Substitutions in a minibinder against a TF-B3 domain-containing protein

The target was a TF-B3 domain-containing protein from Brassicaceae.

Target sequence: MERKNNKTSKASSKRKNNEIFNPVSQWNIIITLTASDTDSSNTITIPKELVEAKIFPLWGSKRCKGLLKPDSFEMVHLYEHHSKVTRGVAMKKDEHGNFKLCGLPSVLGGRPFKTGDVIGFWWDTHWGRLNFELLVIA

Starting binder sequence: SRIMRRLNKLLDQGGSSKAAKEARRRIAEELMEEAERLEAAGTRRERRMYRKAKRNIRFARSMLD

In silico complex, binder last:
């Protein structure tokens, strides 16, 4: 007697283009944390392609040029969605041309960040701040 | 400027201990005091530069907590 095993169910979902206007869908910079992001460095690295695509078009050219100068950094308001707190962080180019955020807490809501956590960012031009939240717990 | 280079270096320092946070706060206060002294003694161009440095240091204080 033979039985066929169930095929793995397929999640067939296509995101609508119009979701980019939905505030929930605005998390357009998504980072899975690595070990280097979760050690005692207080820094998270964002790939340059995401910063160039999702932040720079919403900044003025002077701010972008300032960030790109050697030995320069840009102070950025960060809005933590979990705590509803706005704080200052620094964005600077790293040695590989990516961008790191310095001064993020290593703890969010009493929980230390862990390798594999997924965090999100989006730039809010209305409030002039970078939105930040832990999207997926590892 | 030397102040901005020191602030840049400070931004890379980590650690969540009370001692680490207090050390960073103290350095930021030293930078602010230095920027204030140099602004007071500076030419017009230098005063603009040190006012910008002071804005950056004030902005960074919440980050250093």
């Amino acid at each position: 007697m033979e039985r066929k095993n169930n095929k793995t169910s397929k999640a067939s979902s296509k995101r609508k283009n119009n979701e980019i206007f939905n505030p929930v869908s605005q998390w357009n910079i998504i980072i899975t944390l690595t070990a280097s992001d979760t050690d005692s460095s207080n820094t998270i690295t964002i790939p340059k392609e995401l910063v160039e695509a999702k932040i720079f078009p919403l900044w003025g050219s002077k701010r972008c040029k300032g960030l790109l100068k050697p030995d320069s950094f840009e102070m950025v308001h960060l809005y933590e969605h979990h705590s509803k707190v706005t704080r200052g962080v620094a964005m600077k180019k790293d040695e590989h041309g990516n961008f790191k955020l310095c001064g993020l807490p290593s703890v969010l809501g009493g929980r230390p960040f862990k390798t594999g956590d997924v965090i999100g960012f989006w730039w809010d031009t209305h409030w002039g701040r970078l939105n930040f939240e832990l999207l997926v717990i590892a | 400027s030397r102040i901005m280079r020191r602030l840049n270096k400070l931004l890379d320092q980590g650690g969540s201990s009370k001692a680490a946070k207090e050390a960073r706060r103290r350095i930021a206060e030293e930078l602010m005091e230095e920027a204030e002294r140099l602004e007071a003694a500076g030419t017009r161009r230098e005063r603009r530069m040190y006012r910008k440095a002071k804005r950056n240091i004030r902005f960074a204080r919440s980050m250093l907590d």

Nothing was tested at the bench: all structures and changes in binding described here are model predictions.

The first design combined G15V and F59Y in the binder, and computed binding went down. G15, in a loop, had made no consistent contact, while F59, on helix 3, had rested against target M75 and H77. The variant could not be placed reliably, and neither substitution could be blamed separately. The starting design remained the incumbent.

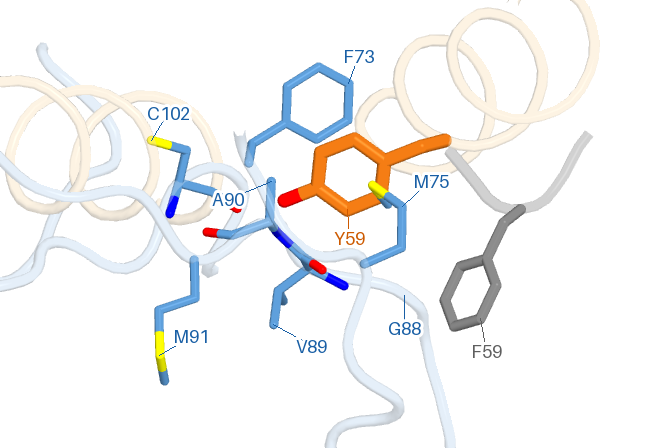
F59Y near target M75, V89 and A90, with the variant overlaid on the earlier pose; the old side chain is gray, the new one orange and target residues blue. These views use one predicted model apiece and draw its polar contacts as dashes; the text counts only contacts that most of the models share.

L7Y also lowered computed binding and was dropped. L7, on helix 1, had packed against F73 in a target loop. With tyrosine the binder's position became uncertain, perhaps because a broad, rigid ring fitted that contact less well than leucine.

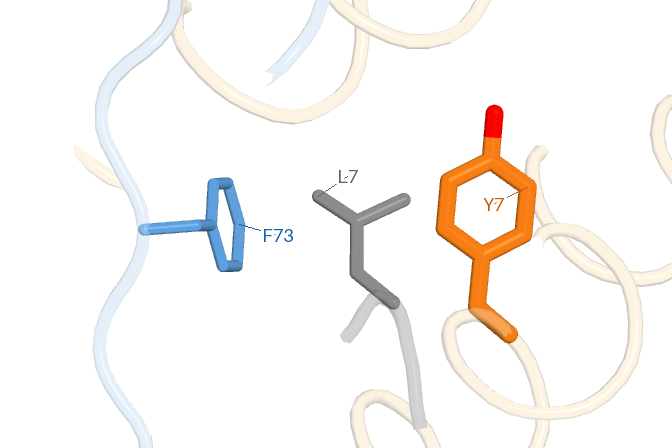
L7Y beside target F73, with the variant overlaid on the earlier pose.

Computed binding went up with I3V and R55F together, and this design became the incumbent. Neither position, on helices 1 and 3 respectively, touched the target consistently before or after. Elsewhere, binder N8 gained packing on target D71 and K92 but lost its hydrogen bond to the D71 backbone. Binder L11 reached target C102, while M4 lost contact with F73. The contacts did not reveal which substitution helped, or how.

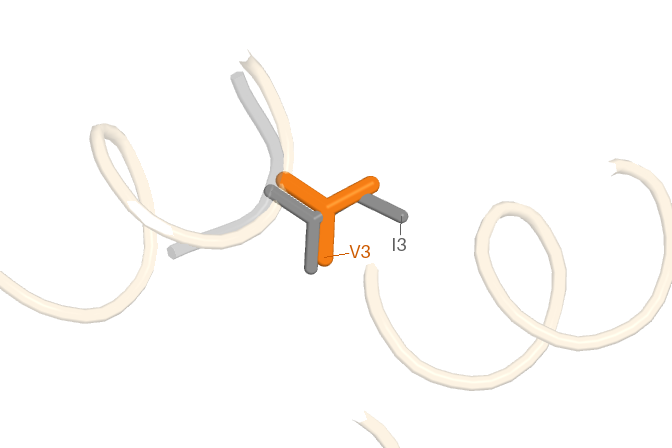
I3V, with the old binder overlaid on the new pose and no target residue close enough to draw.

The pair N8R and N56G sent computed binding sharply down and was discarded. N8 had packed on target D71 and K92 and hydrogen-bonded to K92, while N56, on helix 3, had lain against F73. No dependable pose emerged. Arginine may have been repelled by K92, and glycine may have both removed a contact and loosened the helix.

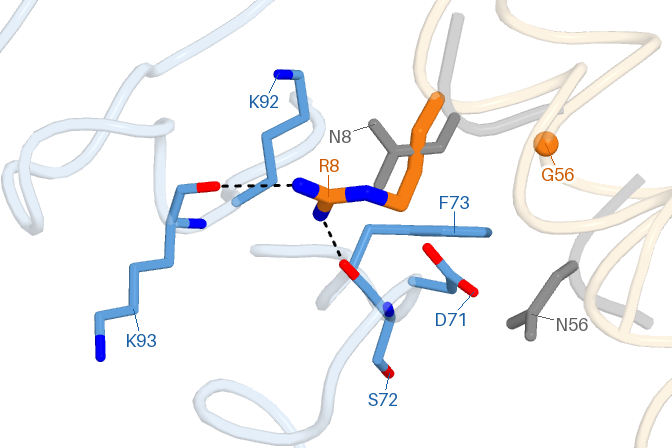
N8R and N56G with target D71, S72, F73, K92 and K93.

With G14T and N56Y, computed binding fell, leaving the incumbent in place. G14 had only grazed the target loop at S40, S41 and N42, and N56 had packed on F73. The new complex was poorly defined. Threonine could have restricted the binder loop, or tyrosine could have been too bulky beside F73.

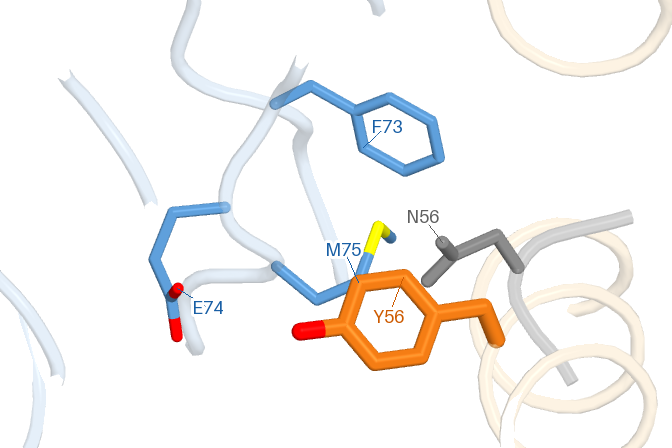
N56Y near target F73, E74 and M75.

M63L left computed binding essentially unchanged and was not adopted. M63, near the end of helix 3, had covered target G88, V89, A90, C102 and G103. Leucine held on to V89, A90 and G103, which suggested that a shorter aliphatic side chain was enough for this largely nonpolar patch.

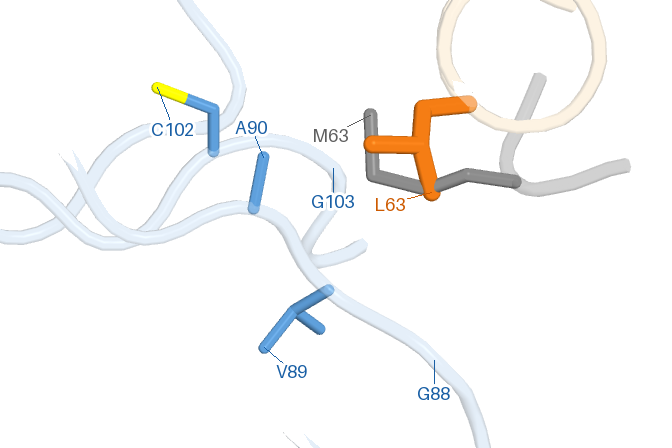
M63L with target G88, V89, A90, C102 and G103.

Computed binding declined with L7I, so leucine stayed. The contact of L7 with target F73 gave way to an uncertain pose. Isoleucine is as large and hydrophobic as leucine but branches closer to the backbone and favors helices less. Taken with L7Y, this suggested that shape mattered here as well as hydrophobicity.

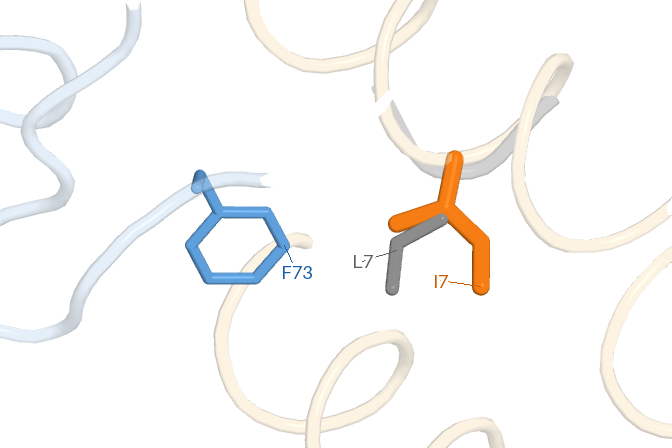
L7I beside target F73.

D12G produced a steep drop in computed binding and was rejected. D12, on helix 1, had formed salt bridges with K92 and K100 on the target's strands. Glycine offered these lysines no countercharge, a likely reason why the binder no longer settled convincingly on the target.

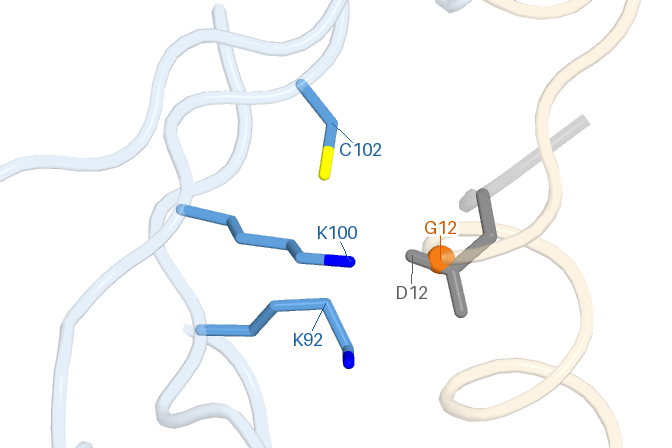
D12G with target K92, K100 and C102.

Changing the same residue to tryptophan, D12W, likewise drove computed binding far down, and aspartate was retained. Again there was no trustworthy pose. Since both a tiny and a very large neutral residue fared badly, the simplest explanation was their shared loss of the negative charge facing K92 and K100.

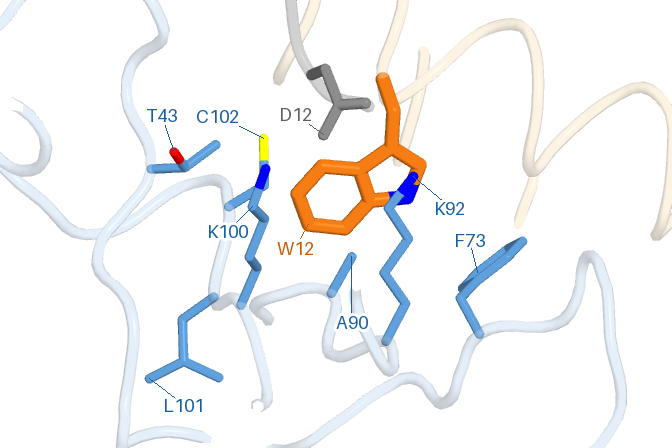
D12W among target residues including F73, K92, K100 and C102.

A design carrying Q13W and F59Y showed much lower computed binding and was set aside. Q13, in the binder loop, had just brushed target S41. In this incumbent, F59 lay across target F73, M75, G88, V89 and A90. The variant's placement was unresolved, and either enlarged side chain might have disturbed the fit.

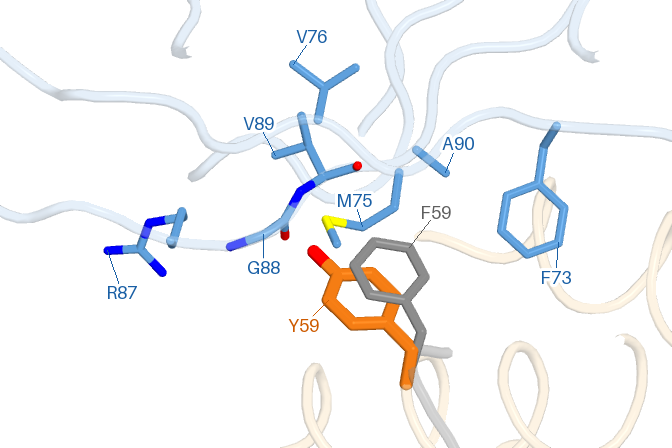
F59Y near target F73, M75, G88, V89 and A90, with the variant overlaid on the earlier pose.

F59Y alone brought computed binding down, and the incumbent stood. Although this pose was also unreliable, the result isolated the cost of adding a hydroxyl to the ring. The mostly nonpolar surface under F59 probably offered it too little room or no hydrogen-bond partner. The steeper fall in the preceding design suggested that Q13W had added a cost of its own.

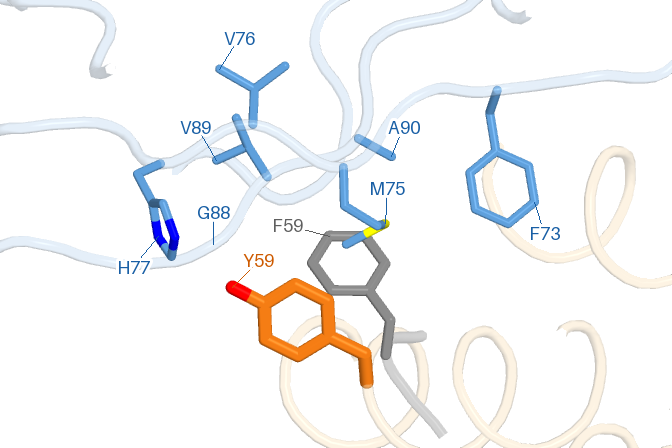
F59Y with target residues including F73, M75, H77, V89 and A90.

Computed binding dropped heavily with M63H, which was not kept. Methionine had packed over the patch around target V89 and A90, whereas histidine gave no well-defined complex. Given that leucine had been tolerated, the polarity or rigid shape of the imidazole ring seemed the likely problem.

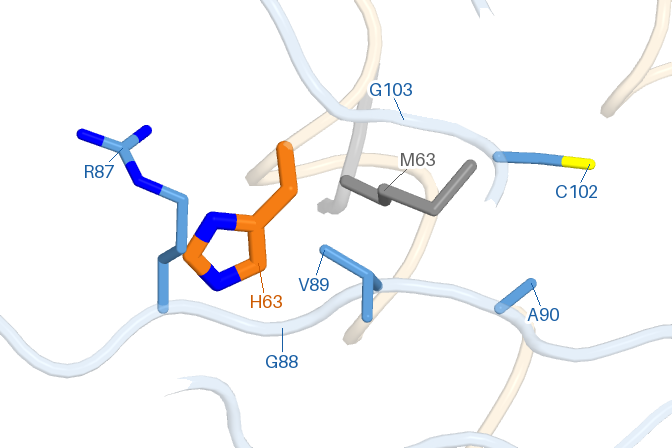
M63H with target R87, G88, V89, A90, C102 and G103.

G14L caused a large decrease in computed binding, and glycine remained. The light contact of G14 with target S40, S41 and N42 hardly explained so large an effect, and the variant could not be positioned with confidence. The loop may have needed glycine's backbone freedom or lacked space for a side chain, either of which would also fit the design containing G14T.

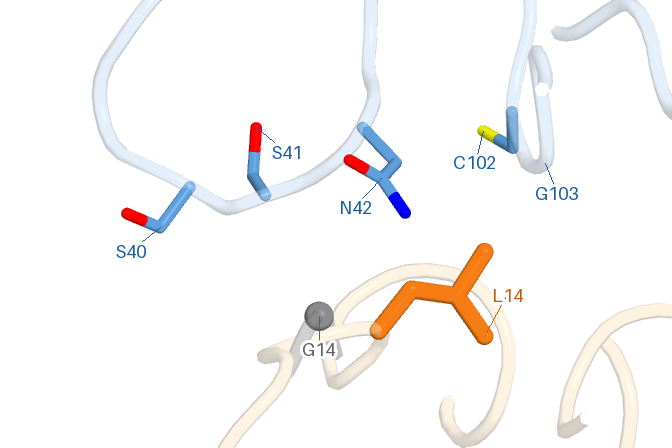
G14L near target S40, S41, N42, C102 and G103.

N8F raised computed binding and gave a new incumbent. Phenylalanine gave up the side-chain hydrogen bond from N8 to target K92, but preserved the backbone hydrogen bond and the packing on D71 and K92, and also reached S72. Broader packing, plausibly including the ring against the lysine's aliphatic stem, appeared to outweigh the lost polar contact.

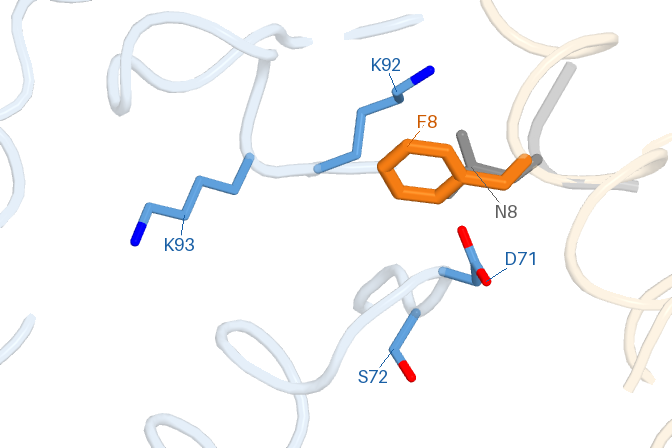
N8F with target D71, S72, K92 and K93.

Computed binding climbed substantially with N56K, which was carried forward. Like asparagine, lysine packed on target F73, but it also hydrogen-bonded to that residue's backbone. Its long, flexible chain probably let it lie against the target while presenting an amino group to the carbonyl. The glycine and tyrosine tried earlier, each alongside another substitution, lacked that combination.

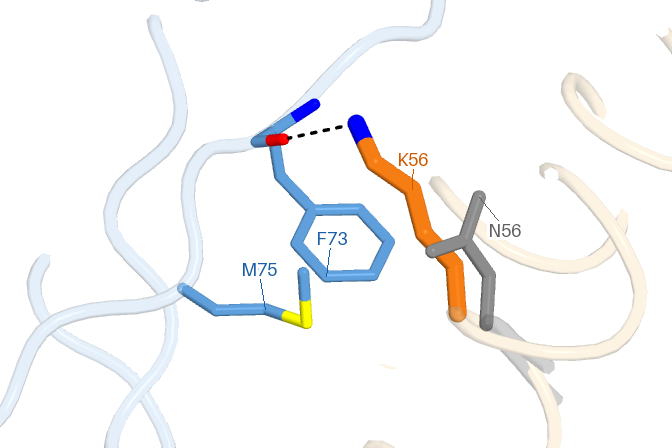
N56K with target F73 and M75.

Combining F8L with M63Q pushed computed binding far below the incumbent's, and both were abandoned. F8 had packed on target D71, S72 and K92, and M63 on V89, A90, C102 and G103. The resulting pose was too uncertain to interpret. Leucine offered less surface than phenylalanine, and glutamine brought a polar amide to a nonpolar patch, so either could have contributed.

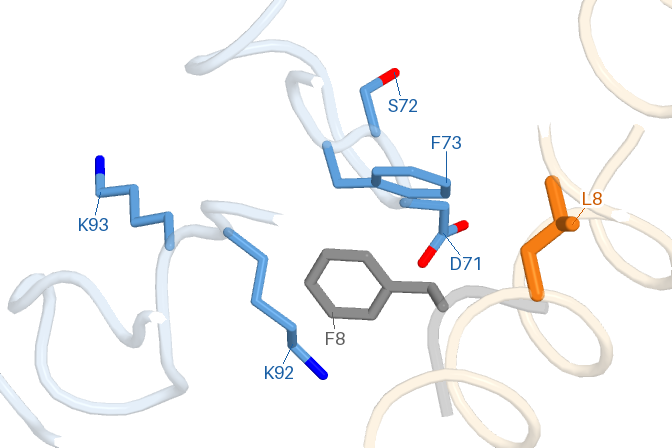
F8L near target D71, S72, F73, K92 and K93, with the variant overlaid on the earlier pose.

G15M with F55M also cut computed binding severely and went no further. By this stage G15 made a backbone-to-backbone hydrogen bond with target S40, and F55 packed on target M75. The variant had no secure placement. A side chain at position 15 may have disrupted the loop's close approach, or the loss of the ring at 55 may have cost packing.

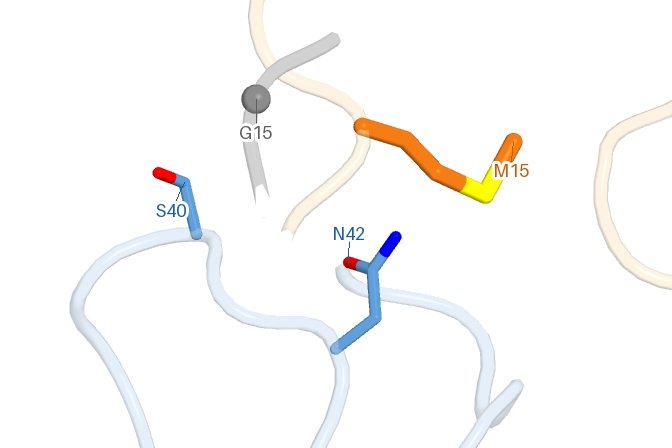
G15M near target S40 and N42, with the variant overlaid on the earlier pose.

With S16D and A60V, computed binding rose, and the design replaced the incumbent. Neither original residue had made a lasting contact. D16, in the binder loop, now hydrogen-bonded to target N42 and S106, polar partners well suited to a carboxylate, while V60 extended helix 3's packing on F73. Binder M4 returned to F73, the G15 backbone bonded to target N42, and K56 bonded to S72. Meanwhile F59 lost contact with F73 and A90, and M63 with C102. Both substitutions made plausible contacts, but their contributions were not separated.

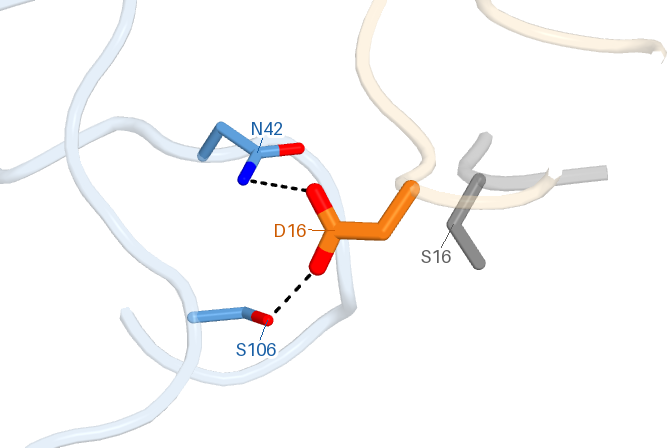
S16D with target N42 and S106.

This was the best design overall. It carried I3V, N8F, S16D, R55F, N56K and A60V, with a confidently modelled interface and computed binding far above the start.

Final binder sequence: SRVMRRLFKLLDQGGDSKAAKEARRRIAEELMEEAERLEAAGTRRERRMYRKAKFKIRFVRSMLD

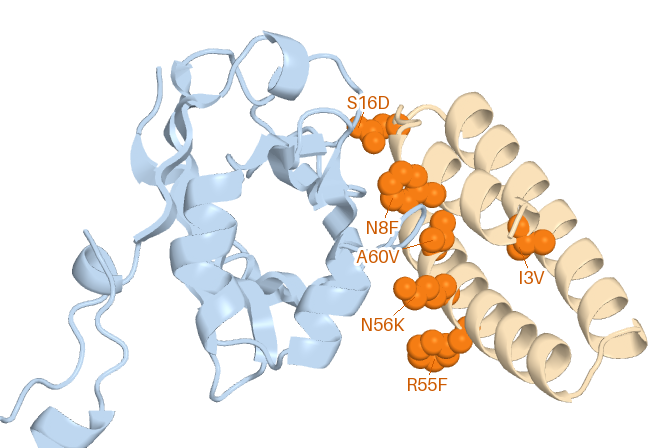
The final complex, with the target pale blue, the binder pale orange and side chains that differ from the start as orange spheres.

The predictions favored a binder that surrounded target F73 with nonpolar side chains, here M4, L7, L11 and V60, with leucine preferred over isoleucine or tyrosine at 7. Along the target strands bearing M75, G88, V89 and A90, they favored phenylalanine at binder position 59 and methionine or leucine at 63. F55 also packed there, though its effect was never isolated. Target K92 and K100 were best met by aspartate at binder position 12, with phenylalanine at 8 packing beside K92. Lysine at 56, hydrogen-bonding to the target loop at S72 and F73, gave the largest predicted gain in a single step. Near target S40, N42 and S106, the favored binder loop kept glycines at 14 and 15 and carried aspartate at 16, although only glycine 14 was tested alone.

The predictions argued against removing the charge at 12, placing tyrosine at 59 or histidine at 63, and adding bulk to the binder loop at positions 13 to 15.